Student: The target is a SnoaL-like protein from Bradyrhizobium: MRTLISSASHTAIIALTALVSAAFAQAAGGRGSLVDARAIVAAELAGEKALGPCRIDGEAWMTYPVPADLARKYLGRRTGASPAPPPASPRATIDPRGARPEIFCSNAEHRGRRDAAITALGPGERTTQISLGYTFPAFDAAGRTAIVIVEHDVGTWRREDDGSRVRTSGEMFGAAHVYKKRGRRWTLVADDEVYSGLY

The starting binder is an antibody Fv: VH: EVQLVQSGAEVKKPGSSVKVSCKASGYTDTHGPVSWVRQAPGQGLEWMGEIDLYDDTTYYAQKFQGRVTITADESTSTAYMELSSLRSEDTAVYYCARGRKSITALEYWGQGTLVTVSS VL: NFMLTQPHSVSESPGKTVTISCTRSSGSIGNYSFQWYQQRPGSAPTTVIYRYPIRSSGVPDRFSGSIDSSSNSASLTISGLKTEDEADYYCQSNEGSSSNAVFGGGTKLTVL

Predicted complex (target, then binder):
Amino acid sequence: MRTLISSASHTAIIALTALVSAAFAQAAGGRGSLVDARAIVAAELAGEKALGPCRIDGEAWMTYPVPADLARKYLGRRTGASPAPPPASPRATIDPRGARPEIFCSNAEHRGRRDAAITALGPGERTTQISLGYTFPAFDAAGRTAIVIVEHDVGTWRREDDGSRVRTSGEMFGAAHVYKKRGRRWTLVADDEVYSGLY
Amino acid sequence: EVQLVQSGAEVKKPGSSVKVSCKASGYTDTHGPVSWVRQAPGQGLEWMGEIDLYDDTTYYAQKFQGRVTITADESTSTAYMELSSLRSEDTAVYYCARGRKSITALEYWGQGTLVTVSS
Amino acid sequence: NFMLTQPHSVSESPGKTVTISCTRSSGSIGNYSFQWYQQRPGSAPTTVIYRYPIRSSGVPDRFSGSIDSSSNSASLTISGLKTEDEADYYCQSNEGSSSNAVFGGGTKLTVL
């Protein structure tokens, strides 16, 4: 079921999802506002134990659609749900005042820093590299329930005795986080696994 | 900090039932199911079942199907596990545990409830 | 349904490294995450590793998780063993994408 989440499959999933999600997100978008999205994402960050420097792409949302079974269970939809068209970038949504610029890197910047950290390893040292991806919230018709898909991509590299650098572990997993609006607040009320894979 | 506080130890006769409570208190960003795990003396951990607090769906291990009932009262933040038709081999420490379904780990554990079944 | 098989016991001296294996009886191990729990005598279990490469908050770097697809197993490795690491260790995985948790039989770690 989740065999499509290897590194190569992740790239293909993102590319295919971007084409399909962009078209459907513009056509089928949810009813949430940017204010709602900011409240939801603020709650996401408050609970994110893997937050750290250069872990979030500030330029691009993840475009993975909500799977049909989860969209049916939580959003009341018969088919899968694409995220609403985002009115703002992840950076502009997550950190509109620029208070935490250090958490953001483009994908290219993240790869560059990862490669530099791997190159800088001393003998027997290892480095763990984490990237976080978020979808823009997908809302139900009433705009009172929303899903964010959160991806963790976690890899560990080590310097071998012969000077080579090898990845000793890797995992990519996606979770659906379900929020409900109560007054002006958005509260996490459920979560579910979307995918996981080892590389 | 999330705390799961369970009801106190119980001594039961064979053939009776026991109902163990598990109350959550403190900070909680965990909305995954409440799971029940038991451990007989000197033995390993054994998953009994769980309740999904979003829609009250229950899942039971086949070994306990028909004898265990798991419920929850969201107004009191309390889950319950009732085990019926008790036998001496049901003597164990019973734990409740919670975690997020998305991370598939039981992050928070109650202190355990010793249930002793003896004549 | 599947089973998780662990060695009954392992032992090693302080300062050394130990590896505890957990073999999944069916389903490719790469399709599932594994969790590791530590249980000291008289205490409830605590989580050590969730989603196999990620340590719980406060767990030392000397604890690490890994998998081996060829043997269809997960491993918990503890380096720089300390006497405080003496405990029972359980692996856990799920039956599919949801619900039914399965525990390994447990491994008693003795630090001599």

How does it sit?

Tutor: All structures and outcomes here are computed rather than measured, and real binding may differ. H: and L: mark the binder's heavy and light chains, numbered sequentially; target residues have no prefix.

The heavy chain meets a target strand. H:His31 rests on Leu188 and Val189, while H:Arg100, H:Lys101 and H:Ser102 gather around Asp191 and Asp192. H:Tyr54 lies against Tyr74, Lys180, Val189 and Ala190, and H:Asp52 pairs with Lys73. L:Arg51 forms salt bridges with Glu171 and Glu193, and nearby light-chain residues cover Phe173 and Leu198.

Student: What outcome would you anticipate from H:His31Val/L:Pro53Val?

Tutor: A predicted improvement, so this becomes the reference, the design that further steps build on. In CDR-H1, H:Val31 keeps histidine's contacts and adds Ala190 and Asp191. In CDR-L2, L:Val53 grazes Ser169 where proline grazed Glu171. Compact valine may fit the strand better, but neither replacement can be credited alone.

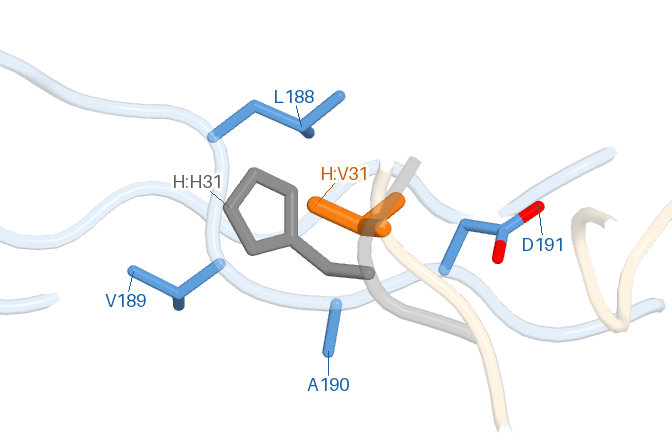
H:His31Val beside Leu188, Val189, Ala190 and Asp191, with the old side chain gray, the new one orange and target residues blue. Each close-up shows one of several predicted models, with close polar atoms joined by dashes; the text follows the consensus of the predictions, so the two can differ.

Student: In what direction, if any, would H:Ser102Asn move binding?

Tutor: Sharply downward, in the prediction. This CDR-H3 serine sits against Ala175 and hydrogen-bonds to Asp191 through both backbone and side chain. Asparagine may be too large, though the variant has no reliable pose to confirm that.

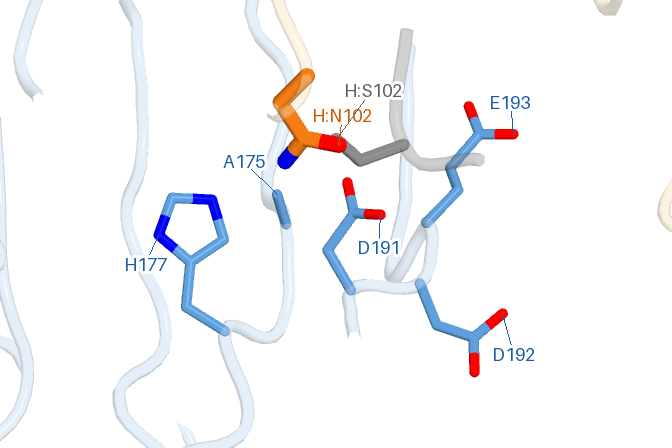
H:Ser102Asn laid onto the earlier pose, near Ala175, His177 and Asp191.

Student: How does H:Gly32Asp alter recognition of the target?

Tutor: Predicted recognition worsens. Neither residue makes a lasting target contact, but H:Asp52 loses Lys73, H:Val31 loses Leu188 and H:Tyr54 loses Lys180. A charged side chain in place of glycine may unsettle the neighbouring loops.

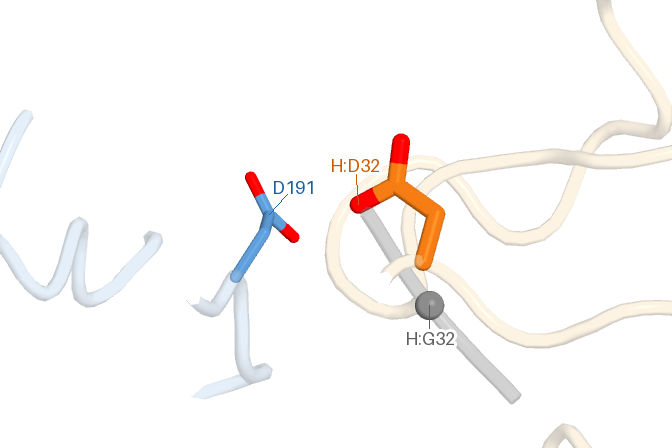
H:Gly32Asp with the target's Asp191.

Student: Does H:Lys101Val/L:Arg55Tyr help, hurt or do neither?

Tutor: It is predicted to hurt. H:Lys101 has a salt bridge to Asp192 and a backbone hydrogen bond to Asp191, whereas valine merely brushes Asp191. Neither L:Arg55 nor its replacement steadily touches the target. The lysine is the likelier loss, though this step doesn't isolate it.

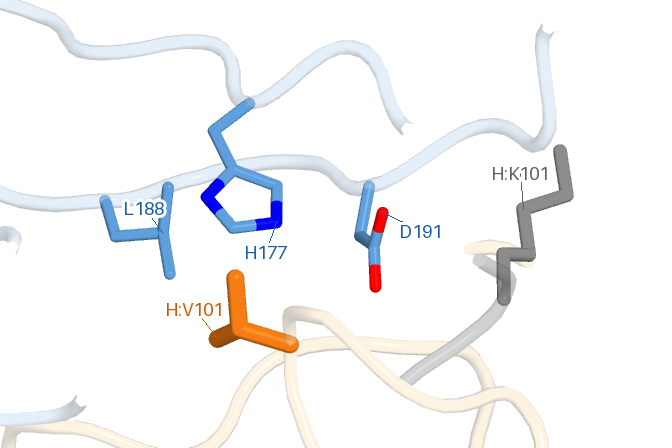
H:Lys101Val near His177, Leu188 and Asp191, with the old binder laid onto the new pose.

Student: What does H:Arg100Phe do to affinity?

Tutor: Computed affinity falls steeply. Arginine lies against Asp191, but phenylalanine settles on Leu188, while H:Lys101 loses its packing with Asp192 and H:Ser102 with Ala175. A nonpolar ring probably suits this acidic spot poorly.

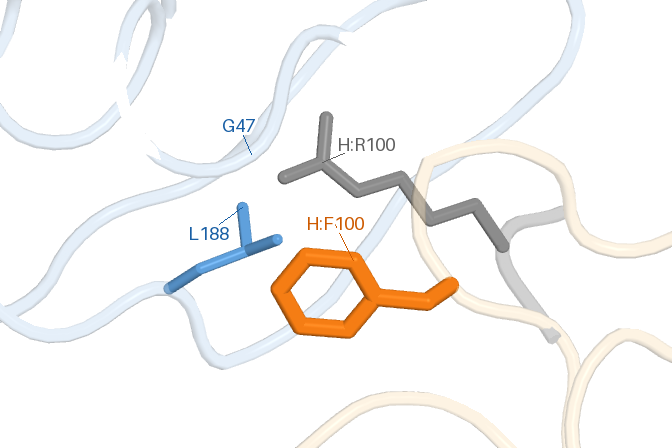
H:Arg100Phe near Gly47 and Leu188, with the old binder laid onto the new pose.

Student: What would you expect from H:Tyr54Val?

Tutor: A large predicted decline. This CDR-H2 tyrosine spans Tyr74, Lys180, Val189 and Ala190, and with valine no dependable pose emerges. A short branched side chain presumably cannot cover what the broad ring does.

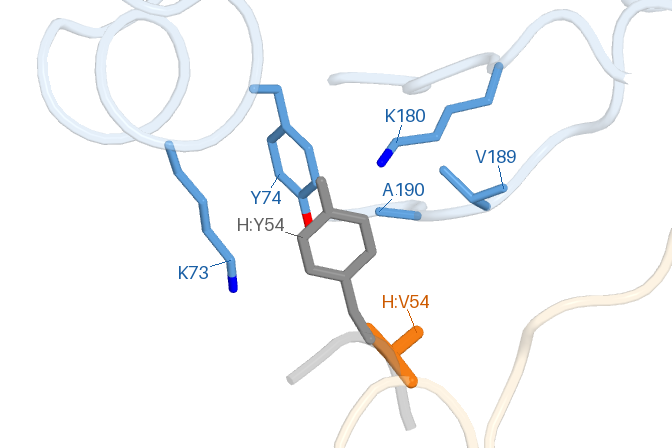
H:Tyr54Val among Lys73, Tyr74, Lys180, Val189 and Ala190.

Student: Which way would H:Ser102Ala/L:Arg51Trp move binding?

Tutor: Far downward, as modelled. H:Ala102 keeps the backbone bond to Asp191 but has no hydroxyl to offer it. L:Trp51 rests on Glu171, Phe173 and Ser196 without arginine's salt bridges to Glu171 and Glu193. Either polar loss could be responsible, or both.

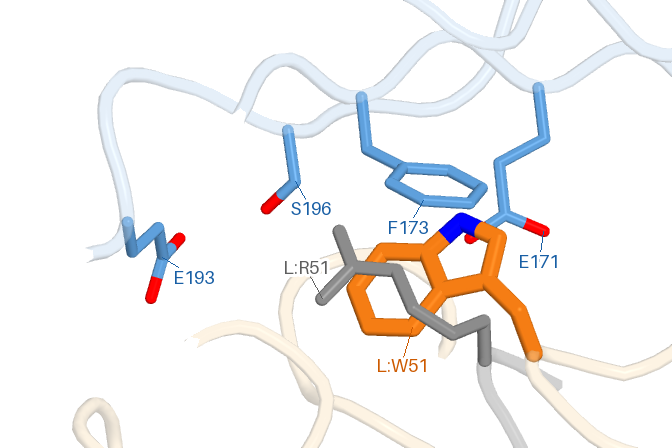
L:Arg51Trp beside Glu171, Phe173, Glu193 and Ser196.

Student: How does recognition change with H:Arg100Ile/L:Val53Leu?

Tutor: It is predicted to worsen. H:Ile100 only skims Lys49 and Asp191, giving up arginine's packing. L:Leu53 reaches further than valine, onto Val154, Ser169 and Gly170. Losing arginine may outweigh that gain, but the effects aren't separated.

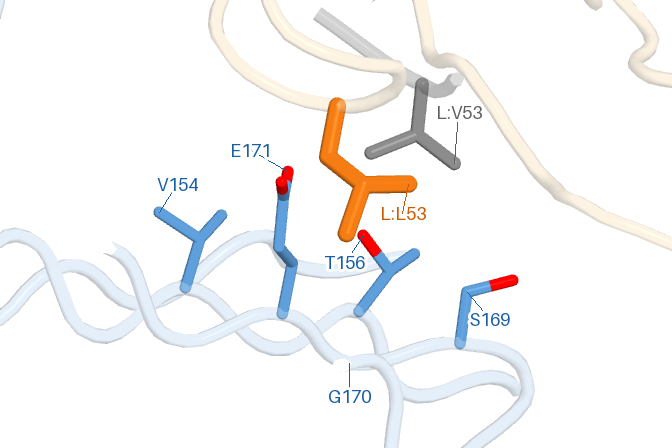
L:Val53Leu near Val154, Ser169 and Gly170.

Student: How would you rate H:Ile103His?

Tutor: It helps in the prediction and is carried into the reference. Isoleucine has no stable target contact, while histidine lies against Phe173. H:Arg100 also gains a hydrogen bond to His177 and a salt bridge to Asp191, and L:Arg51 a hydrogen bond to Ser196. The contact between rings may help seat CDR-H3.

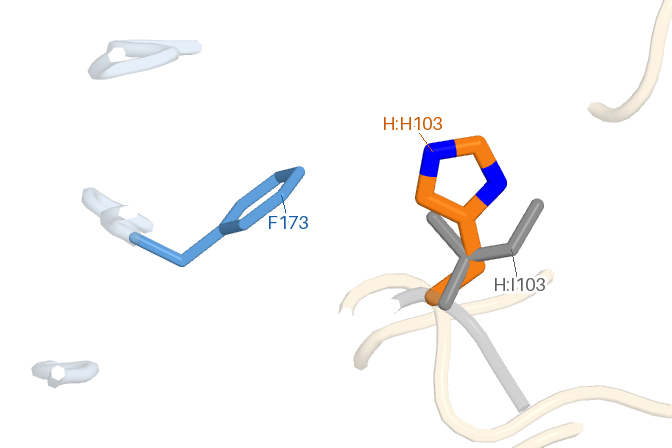
H:Ile103His with the target's Phe173.

Student: How does H:Asp52Ser affect affinity?

Tutor: Expected affinity drops greatly. Aspartate's salt bridge to Lys73 disappears, serine finds no steady partner, and the pose shifts. H:Tyr54 also loses Lys180, and H:Arg100 loses His177. The charge pair seems to help position the heavy chain.

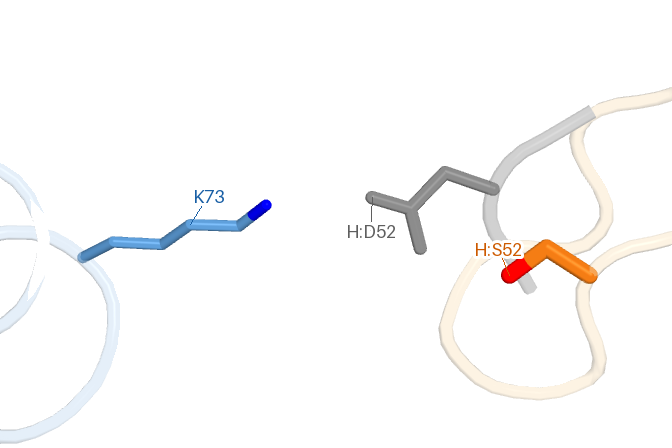
H:Asp52Ser with the target's Lys73.

Student: What outcome do you anticipate for H:Tyr54Arg?

Tutor: A severe decline in modelled binding. The reference tyrosine touches Tyr74, Lys180 and Val189, but the arginine variant cannot be placed with confidence. Together with valine's result, this suggests that the ring matters. Positive charge near Lys73 and Lys180 may add a penalty.

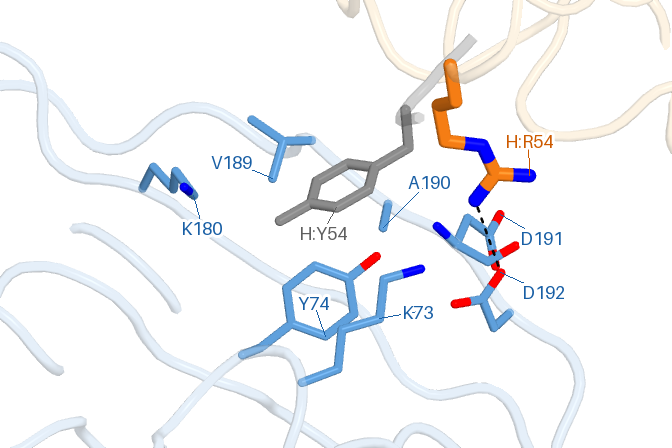
H:Tyr54Arg among Lys73, Tyr74, Lys180 and Val189.

Student: Would L:Gly96Asn move binding either way?

Tutor: Downward, by prediction. This CDR-L3 position holds no steady target contact before or after, and H:Glu107 even gains a salt bridge to Lys49. The contacts don't explain the decline.

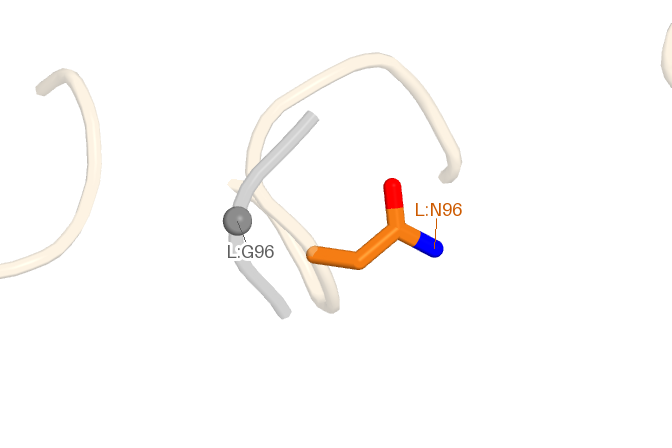
L:Gly96Asn, with no target residue close enough to draw.

Student: What happens to recognition with H:Ser102Met?

Tutor: Computed recognition is much worse. Methionine keeps Ala175 and the backbone bond to Asp191 and reaches His177, but the side-chain hydrogen bond to Asp191 is gone. Alongside the asparagine and alanine variants, this suggests a site that wants both small size and a hydroxyl.

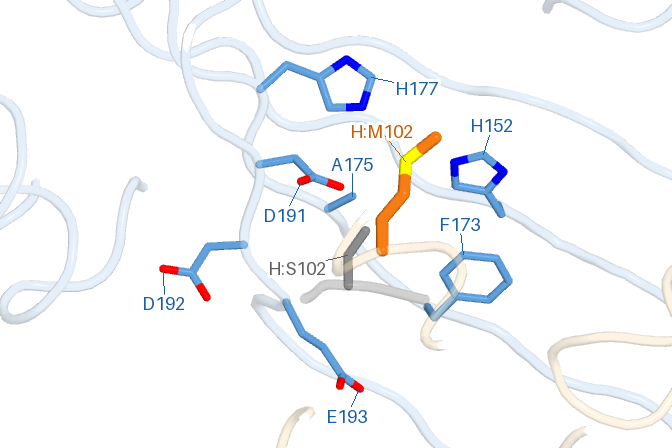
H:Ser102Met near Phe173, Ala175, His177 and Asp191.

Student: Is H:Arg100Glu helpful, harmful or neutral?

Tutor: Very harmful to predicted binding. Arginine's bonds to His177 and Asp191 give way to a negative charge beside Asp191, and H:Ser102 loses its backbone bond there. New salt bridges from H:Glu100 and H:Glu107 to Lys49 don't compensate. As with phenylalanine and isoleucine, the missing positive charge probably matters.

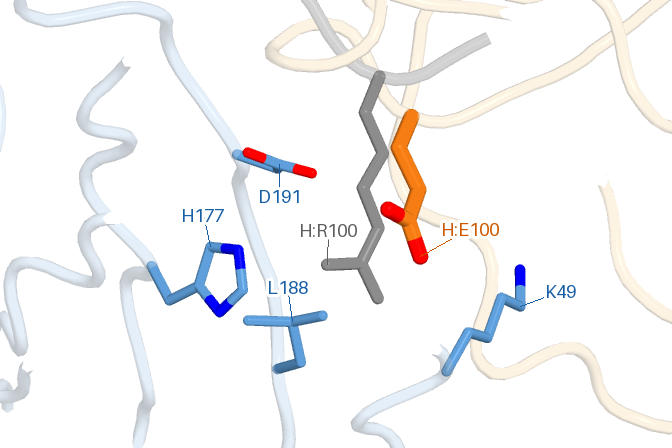
H:Arg100Glu among Lys49, His177, Leu188 and Asp191.

Student: What is the effect of L:Arg51Tyr on affinity?

Tutor: Modelled affinity decreases sharply. Tyrosine still lies against Glu171 and Phe173, but the salt bridges to Glu171 and Glu193 and the hydrogen bond to Ser196 vanish, and the binder shifts. As the tryptophan variant also suggests, packing seems unable to replace charge here.

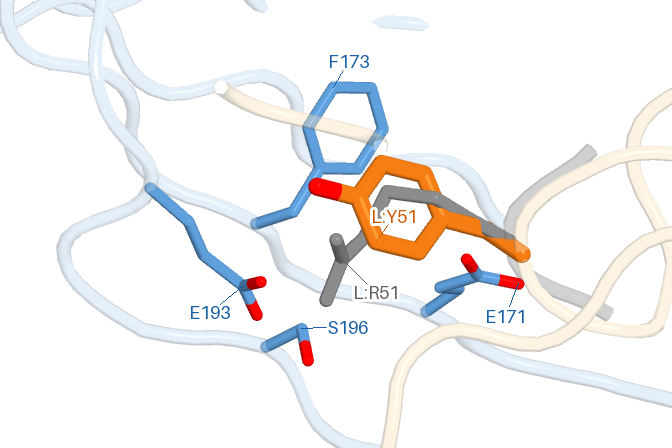
L:Arg51Tyr beside Glu171, Phe173, Glu193 and Ser196.

Student: What would you expect if the binder carried H:Val31Phe?

Tutor: A large predicted decline. Phenylalanine touches the same stretch as valine, Leu188 to Asp191, yet H:Arg100 loses its bonds to His177 and Asp191, and H:Lys101 its packing against Asp192. The ring may crowd CDR-H3, which would also fit valine's earlier showing against histidine.

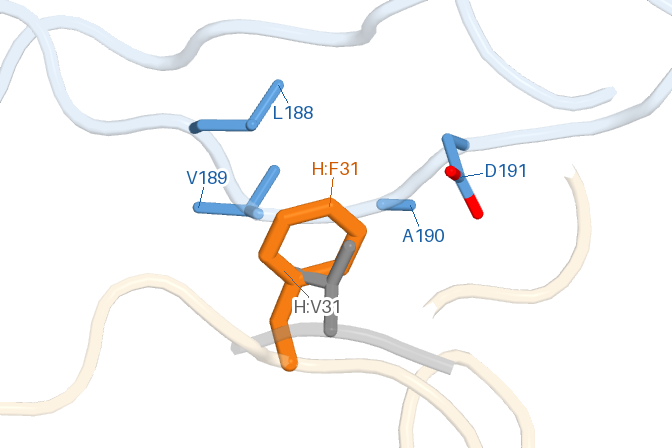
H:Val31Phe beside Leu188, Val189, Ala190 and Asp191.

Student: In what direction, if any, would H:Thr104Lys move binding?

Tutor: Upward, as computed, making this the reference. Threonine hardly reaches Glu193, whereas the longer, positive lysine forms a salt bridge with it. L:Ile54 also gains Ile130. These gains apparently outweigh L:Arg51 losing its Ser196 bond and Glu171 packing, and L:Val53 losing Ser169.

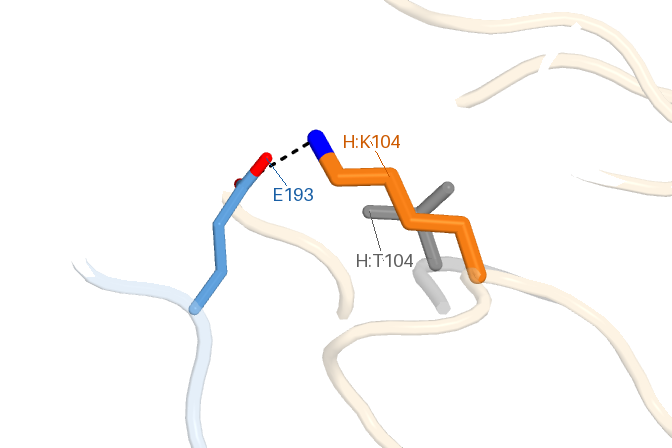
H:Thr104Lys with the target's Glu193.

Student: Which design is best overall?

Tutor: The one carrying H:His31Val/H:Ile103His/H:Thr104Lys/L:Pro53Val, which is predicted to be far better than the start and has a confidently modelled interface: VH: EVQLVQSGAEVKKPGSSVKVSCKASGYTDTVGPVSWVRQAPGQGLEWMGEIDLYDDTTYYAQKFQGRVTITADESTSTAYMELSSLRSEDTAVYYCARGRKSHKALEYWGQGTLVTVSS VL: NFMLTQPHSVSESPGKTVTISCTRSSGSIGNYSFQWYQQRPGSAPTTVIYRYVIRSSGVPDRFSGSIDSSSNSASLTISGLKTEDEADYYCQSNEGSSSNAVFGGGTKLTVL

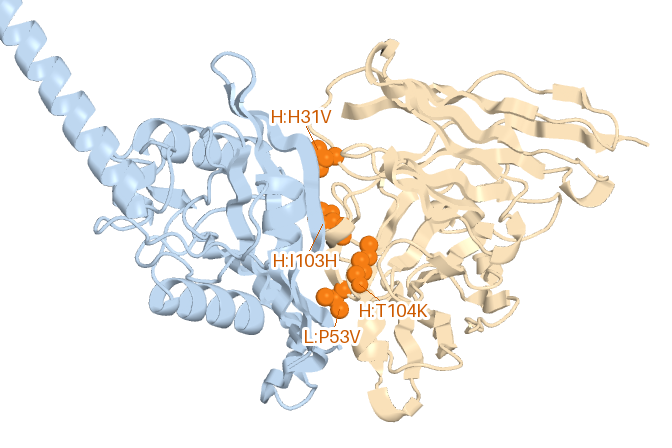
The whole final complex, with the target pale blue, the binder pale orange and side chains that differ from the start as orange spheres.

Student: What does this target want from a binder?

Tutor: The predictions favor long, positive side chains facing its acidic strands: H:Arg100 at Asp191, H:Lys101 at Asp192, H:Lys104 at Glu193, and L:Arg51 at Glu171 and Glu193. Lys73 calls for the opposite charge, supplied in the final design by H:Asp52 and H:Asp55.

They also favor particular shapes: compact H:Val31 along Leu188 to Ala190, the broad ring of H:Tyr54 against Tyr74 and Lys180, and small H:Ser102 with its hydroxyl on Asp191. H:His103 is preferred to isoleucine, although its Phe173 contact is not a clear feature of the final interface. L:Tyr52, L:Ile54 and the framework residue L:Ile67 cover the hydrophobic surface around Phe173 and Leu198, but no step tests them.

They argue against trading charge pairs for packing, placing an acid beside Asp191, enlarging H:Val31 or H:Ser102, and removing the ring of H:Tyr54. They also favor keeping H:Gly32 and L:Gly96, even though neither steadily touches the target.